Side-chain swaps in an antibody against a THAP-type domain-containing protein

The target is a THAP-type domain-containing protein from Aculeata, possibly a single domain of it: MTRYCYVCHVEQSVQNSHFIFHRIPSNPDRRKKWLEVLKKEKFNGVVCSQHFKPEDYRKLCDKQLLKPEAIPSLNIQ

The starting antibody Fv, with each chain numbered sequentially: VH: EVQLVQSGAEVKKPGSSVKVSCKASGYTSRKIFMHWVRQAPGQGLEWIGEILTDNGDTKYNQKFKDRATLTVDKSTSTAYMELSSLRSEDTAVYYCARSEPGSKGHGLDVWGQGTLVTVSS VL: DIQMTQSPSSVSASVGDRVTITCKASQDLTSLLAWYQQKPGKSPKLLIYKTNNLQSGVPSRFSDSGSGTDFTLTISSLQPEDFATYFCQQNSSLTWTFGGGTKVEIK

Predicted structure:
């Protein structure tokens, strides 16, 4: 099953491996904030890294990880 | 060659609903986003929403969220747009148009011929 | 939603003229903007996508430029078949919005 970024339609594929794809958080308060900005009542898809600010990520070893409090903000309106 | 063929013109009374179909034909080897756009007489273009034909996932213009329903029947390669609680200001030509997944910014490269929906007493 | 302000609303021009149409977005689009041509009684036709990407089969006299909030479509030498209405469209945000259109008419 192929997934696409809900916001920009970029495909989660080998060709797009330089993007990171994030699922909605399971924490209810954070989930609610994502649902508000995505204008959805339910959402079980992904949002790619293009919609998060650089400061929404932290570096752990050689990996970039999305901070727990991050909410999609770039190109969301 | 890909073509989108829409259902014929409709005349509706206020308060009723309309369901417009959009059948894809020709070479369509890829999953697509099917969009719906309307144009009132002498007016500009207004995006209603989109549906991903693969899984039926939808996104709506908030203006239409409570009245529009987008669906797809994969077995017939047909997308549908239903608009309820019709008013005279919903009189417009309704277009389906496609965009390819994974290439946002490529725009709407194939359009249906349009379906005139007239809402009058 | 991102507001798209398109100007002028109409322009009268002669064959051979250079025509410039502008779109201004209420917020930054980067380069995620498309242009469409629509003739009376016909469906819109995609001309340019993702700024500076000419759709296949579209003549090279059509070009665009811009980034951020300010974008332009240029027809370098207007031809008889170019008399039409032109729309810009942003697909940078969650929802898609169109400019109000610019009608290019015979002078």
């Amino acid at each position: 099953m192929t997934r696409y970024c809900y916001v920009c339609h970029v495909e989660q594929s080998v060709q797009n491996s330089h993007f990171i794809f994030h699922r909605i958080p399971s924490n209810p308060d954070r989930r609610k904030k994502w649902l508000e900005v995505l204008k959805k009542e339910k959402f079980n898809g992904v949002v790619c890294s293009q919609h998060f600010k650089p400061e929404d990520y932290r570096k752990l070893c050689d990996k970039q990880l999305l901070k727990p409090e991050a909410i999609p903000s770039l190109n969301i309106q | 060659e890909v073509q989108l063929v829409q259902s014929g013109a409709e005349v509706k009374k206020p308060g009723s609903s309309v369901k417009v179909s959009c059948k894809a034909s020709g070479y369509t080897s890829r999953k697509i986003f099917m969009h719906w756009v309307r144009q009132a007489p002498g007016q500009g273009l207004e995006w209603i929403g989109e549906i991903l034909t693969d899984n039926g996932d939808t996104k709506y213009n908030q203006k239409f969220k409570d009245r529009a329903t987008l669906t797809v029947d994969k077995s017939t390669s047909t997308a549908y747009m239903e608009l309820s609680s019709l008013r005279s200001e919903d009189t417009a030509v309704y277009y389906c148009a496609r965009s390819e997944p994974g290439s946002k910014g490529h725009g709407l490269d194939v359009w249906g011929q349009g379906t005139l929906v007239t809402v009058s007493s | 939603d991102i507001q798209m302000t398109q100007s002028p609303s109409s322009v009268s021009a002669s064959v051979g003229d250079r025509v410039t149409i502008t779109c201004k977005a209420s917020q930054d689009l980067t380069s995620l903007l498309a242009w469409y041509q629509q003739k009376p009684g016909k469906s819109p036709k995609l001309l340019i996508y993702k700024t500076n990407n000419l759709q296949s089969g579209v003549p090279s006299r059509f070009s665009d430029s811009g980034s951020g909030t300010d974008f332009t479509l240029t027809i370098s030498s207007l031809q008889p078949e170019d008399f039409a209405t032109y729309f810009c469209q942003q697909n940078s945000s969650l929802t898609w919005t169109f400019g109000g259109g610019t009608k290019v008419e015979i002078k």

However plausible, the structures and binding effects described here are computed, not measured.

1. What follows from swapping heavy H to Q at position 35, G to K at 102 and S to H at 103? Heavy H35 and S103 graze target H9, and heavy G102 hydrogen-bonds to it, backbone to backbone. Predicted affinity is about the same, so the start remains the reference. Heavy Q35 still grazes target H9, the other two make no lasting contact, and heavy P101 leaves target Y4. The contacts do not explain why these losses are tolerated.

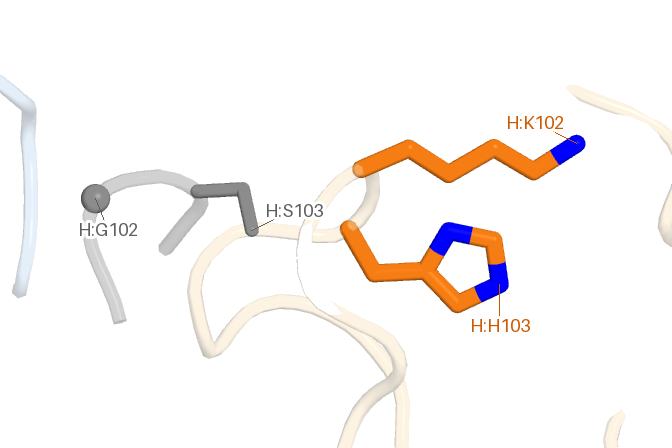
Heavy G to K at 102 and S to H at 103, with the old binder overlaid on the new pose: old side chains gray, new ones orange, and no target residue (otherwise blue) near enough to draw. Dashes in these pictures mark polar contacts in a single prediction; a bond that most other predictions lack is treated as absent in the text.

2. Heavy F33 rests against target H9. How does F to H at position 33 fare? It ranks worse and is dropped. No reliable pose emerges, so the structural cause is unclear.

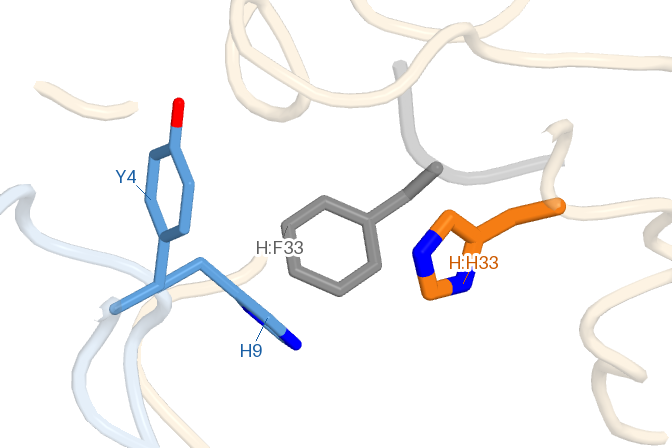
Heavy F to H at 33, with target Y4 and H9.

3. Light S92 only brushes target N75. Does S to L at position 92 matter? The modelled interaction hardly changes, and the reference stays. Leucine reaches target C8, Q50, H51 and N75, but light L94 loses target L38, perhaps offsetting the gain.

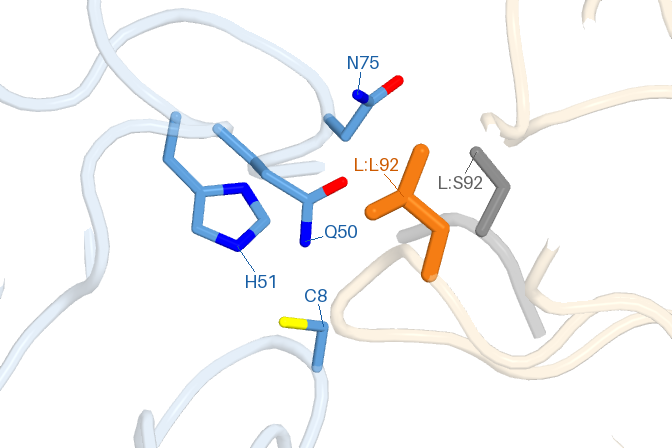
Light S to L at 92, with target C8, Q50, H51 and N75.

4. What about heavy F to S at position 33, G to V at 102 and K to R at 104? The first two old residues engage target H9, while the lysine skims target C8. The mutant ranks about level and is not kept. Valine meets target Y4 and H9, and arginine bonds to the backbone of target C8 and N75. Losses may balance this: serine scarcely reaches target H9, and heavy E50 no longer bonds to it.

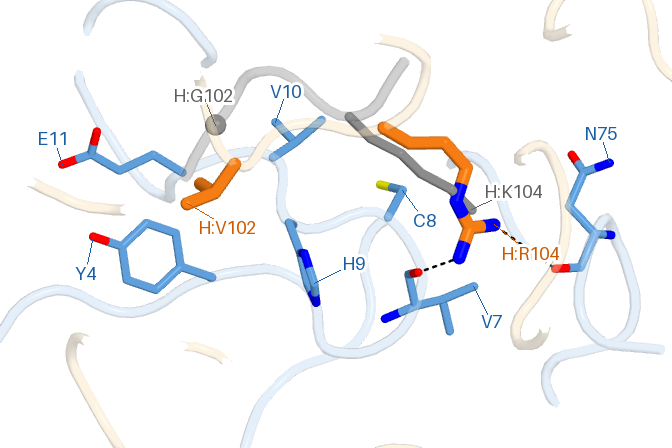
Heavy K to R at 104 and G to V at 102, with target Y4, C8, H9 and N75.

5. Heavy P101 lies against target Y4. What does P to L at position 101 do? Predicted affinity rises, and this mutant becomes the reference. Leucine covers target T2, Y4 and E11, while heavy F33 also gains target Y4. The longer nonpolar side chain probably fills space along these target loops.

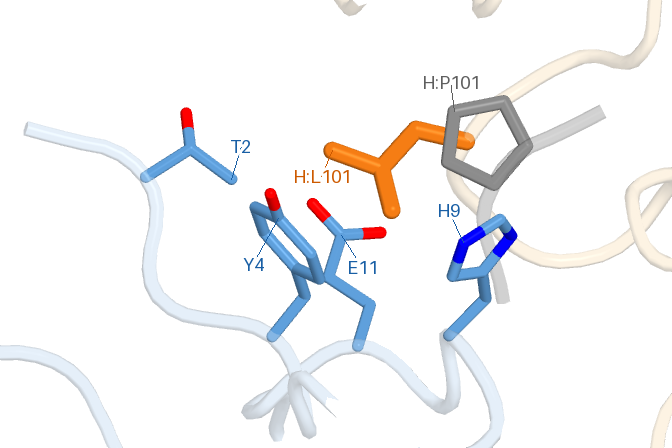
Heavy P to L at 101, with target T2, Y4, H9 and E11.

6. Light T95, in CDR-L3, has no lasting target contact. How does T to L at position 95 compare? It gives a better predicted binder and is carried forward. Leucine leans on target K39, plausibly on its hydrocarbon stem. Heavy D54 and D57 gain hydrogen bonds to target T2 and Y4 while some other contacts lapse, so the benefit may be partly indirect.

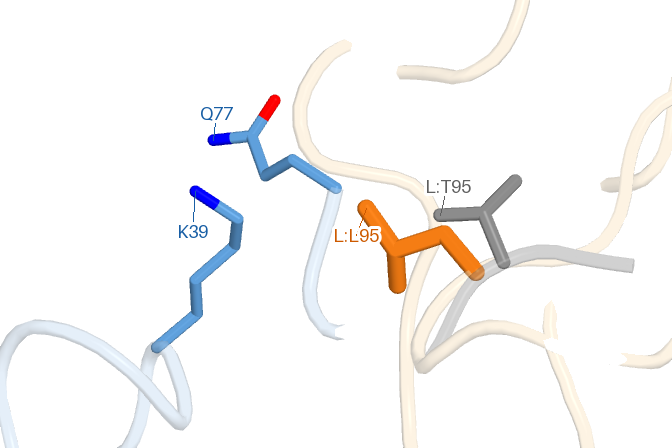
Light T to L at 95, with target K39 and Q77.

7. Heavy K104 now lies along target C8, V10 and Q50, hydrogen-bonding to the last. What comes of K to H at position 104? The modelled interaction gets weaker, so lysine stays. Histidine keeps target C8 and V10 but seems too short for Q50, and heavy L101 and G102 lose target H9.

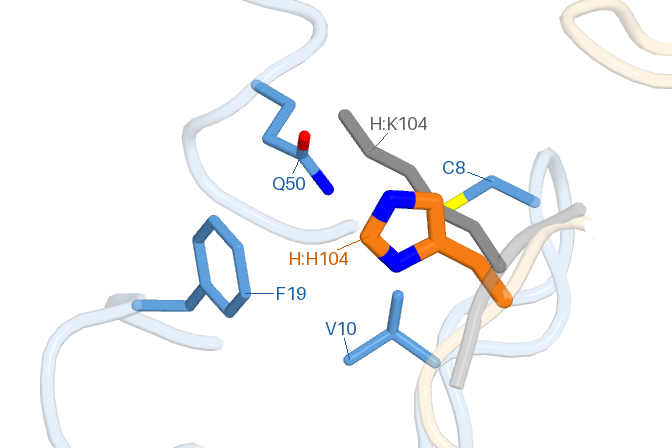
Heavy K to H at 104, with target C8, V10 and Q50.

8. What happens with heavy D to Y at position 57, light S to Y at 93 and light L to V at 94? The aspartate bonds to target Y4, the serine touches target N75, and the leucine nestles among target Y6, V7, L38, K39 and I76. Predicted affinity falls sharply, and the reference holds. Heavy Y57 shifts to target M1, light Y93 spans target N75 to Q77, and valine retains only target V7 and I76. An underfilled pocket may contribute, though no swap is isolated.

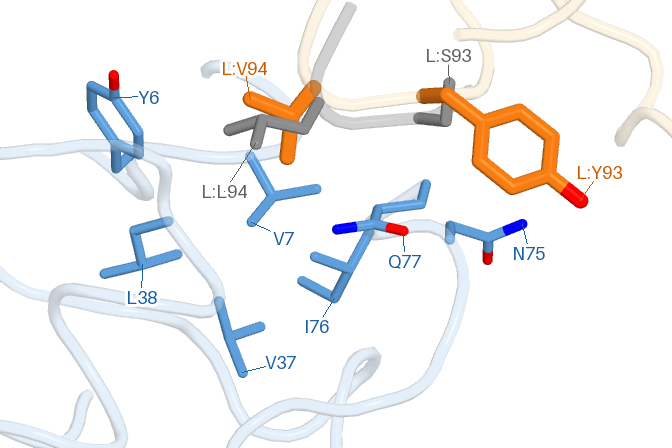
Light L to V at 94 and S to Y at 93, with target Y6, V7, L38 and N75 to Q77.

9. Heavy F33 touches target Y4 and H9, heavy E50 bonds to that histidine, and heavy K59 bonds to the backbone of target Y6. How do F to Y at position 33, E to S at 50 and K to F at 59 fare together? The mutant is expected to be a much weaker binder and is discarded. Removing two hydrogen-bonding side chains may matter, but there is no dependable pose to check.

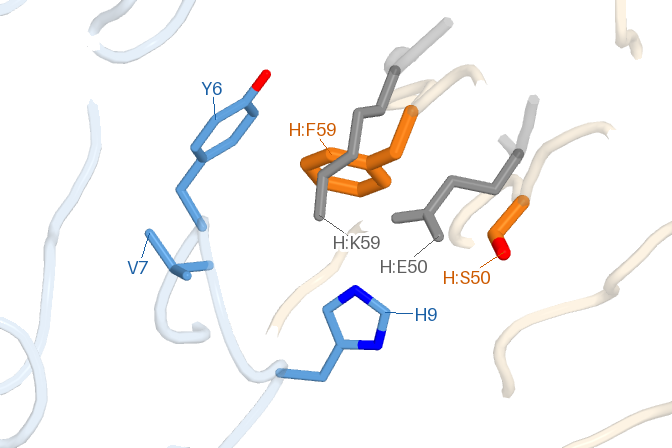
Heavy K to F at 59 and E to S at 50, with target Y6, V7 and H9.

10. What if heavy E to S at position 50 comes with heavy D to S at 54 and S to N at 103? The acids bond to target H9 and T2, and the old serine grazes target V10. This ranks far worse and is set aside. Both bonds vanish, as does heavy G102's to target H9, while asparagine meets target Q15. New hydrogen bonds elsewhere apparently fail to compensate.

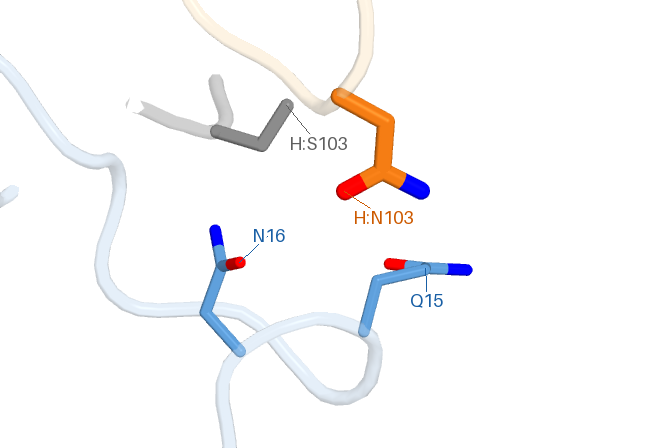
Heavy S to N at 103, with target Q15 and N16 and the old binder overlaid on the new pose.

11. Heavy G102 pairs its backbone with those of target H9 and E11. What does G to S at position 102 bring? The modelled interaction gets much weaker, so glycine remains. Serine merely brushes target E11, and heavy K104 loses target C8, V10 and its bond to Q50. Glycine may suit this particular CDR-H3 shape, since larger residues are tolerated in mutants 1 and 4, which have other swaps and still carry heavy P101.

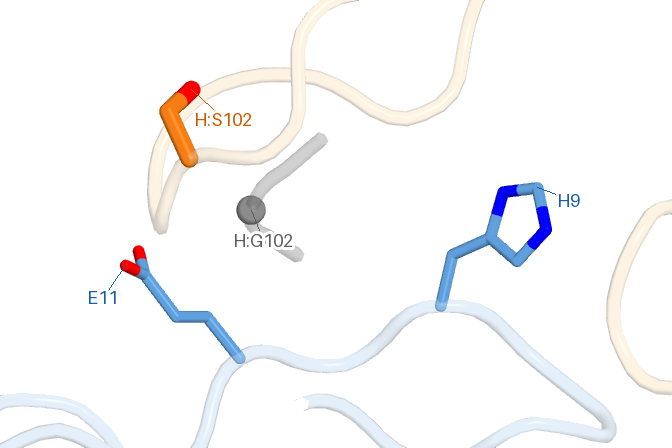
Heavy G to S at 102, with target H9 and E11.

12. How do heavy H to L at position 35, heavy D to K at 57 and light S to T at 93 combine? The old residues respectively graze target H9, bond to target Y4 and touch target N75. The result is a far poorer predicted binder and is not kept. Its pose is too uncertain to assign a cause.

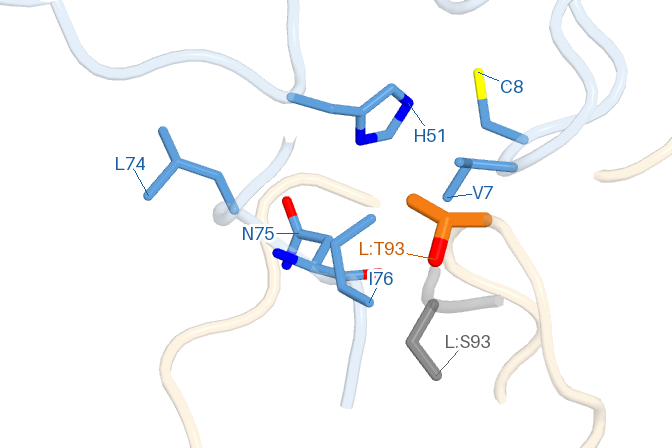
Light S to T at 93, overlaid on the earlier pose, with target V7, C8, N75 and I76.

13. What of heavy T to E at position 58, light Q to L at 27 and light S to Y at 93? The threonine's backbone bonds to target Y6 and K40, the glutamine bonds to target Q77's backbone, and the serine touches target N75. Predicted affinity rises, and all three swaps enter the reference. Glutamate keeps the backbone bonds, leucine rests on target Q77, and tyrosine covers target N75 and I76. Broader packing on the target's tail may help, though no single swap can be credited.

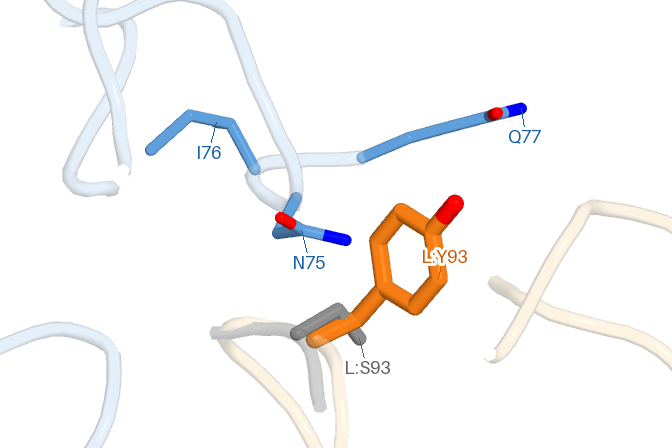
Light S to Y at 93, with target N75, I76 and Q77.

14. Heavy E58 bonds through its backbone to target Y6 and K40. Does E to Y at position 58 change anything? Predicted affinity holds roughly steady, and glutamate stays. Both bonds persist, probably because they need no particular side chain.

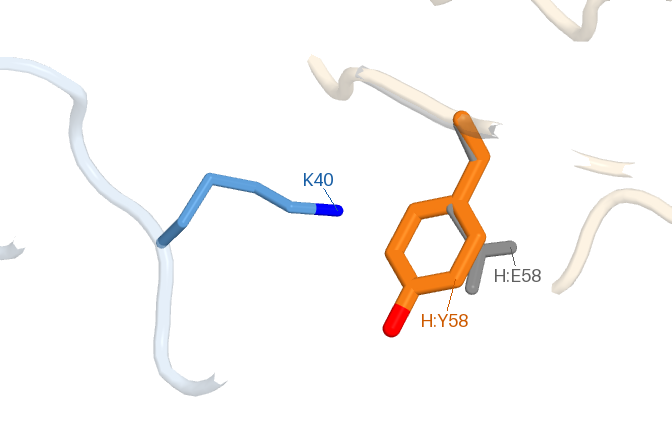
Heavy E to Y at 58, with target K40.

15. Light L94 sits among target Y6, V7, L38, K39 and I76, with a backbone bond to target N75. How does L to Y at position 94 rank? Far worse, so leucine is retained. Tyrosine bonds to the backbone of target L38 and Q77 but loses V7, I76 and N75, and heavy G102's backbone bonds break. The ring is probably too bulky and displaces the target.

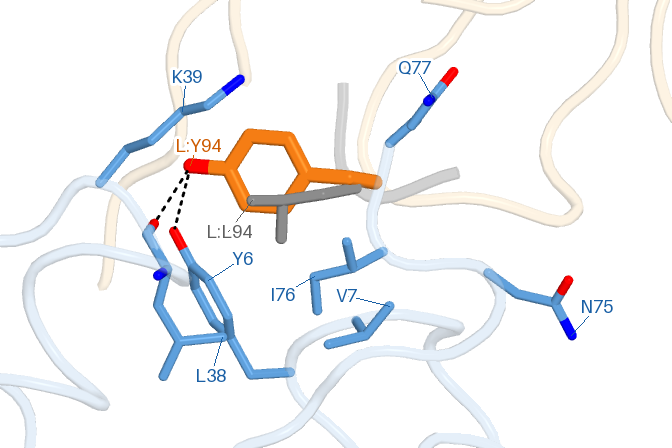
Light L to Y at 94, with target Y6, V7, L38, K39 and I76.

The best design is mutant 13, a far better predicted binder than the start, carrying heavy E58 and L101 with light L27, Y93 and L95: VH: EVQLVQSGAEVKKPGSSVKVSCKASGYTSRKIFMHWVRQAPGQGLEWIGEILTDNGDEKYNQKFKDRATLTVDKSTSTAYMELSSLRSEDTAVYYCARSELGSKGHGLDVWGQGTLVTVSS VL: DIQMTQSPSSVSASVGDRVTITCKASLDLTSLLAWYQQKPGKSPKLLIYKTNNLQSGVPSRFSDSGSGTDFTLTISSLQPEDFATYFCQQNSYLLWTFGGGTKVEIK

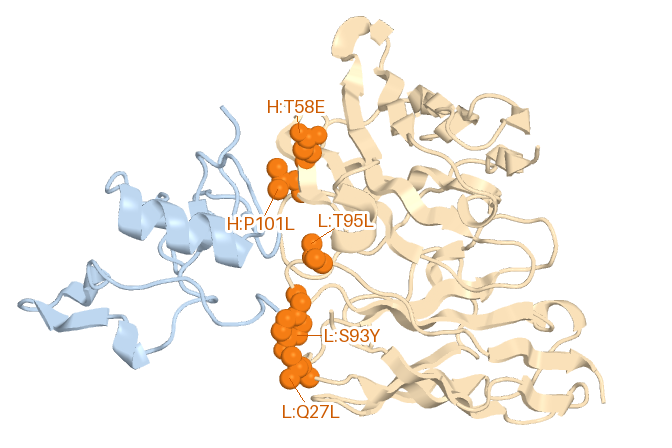
The final complex, with the target pale blue, the binder pale orange and side chains changed from the start as orange spheres.

The predictions favor a binder that combines nonpolar packing with hydrogen bonds to the target's loops. In the light chain, they favor leucine at 94, between target V7, L38 and I76, and leucine at 95 against target K39. Light L27 and Y93 suit the target's tail, though their support comes from a combined swap. In the heavy chain, they favor leucine at 101 over target Y4, glycine at 102 along the backbone of target H9 and E11, and a long lysine at 104 reaching target Q50.

They also favor keeping heavy F33 and, on evidence from combined swaps only, the polar heavy E50, D54, D57 and K59. Heavy 58 appears tolerant. The clearest swaps to avoid for predicted affinity are tyrosine at light 94, serine at heavy 102, and histidine at heavy 33 or 104.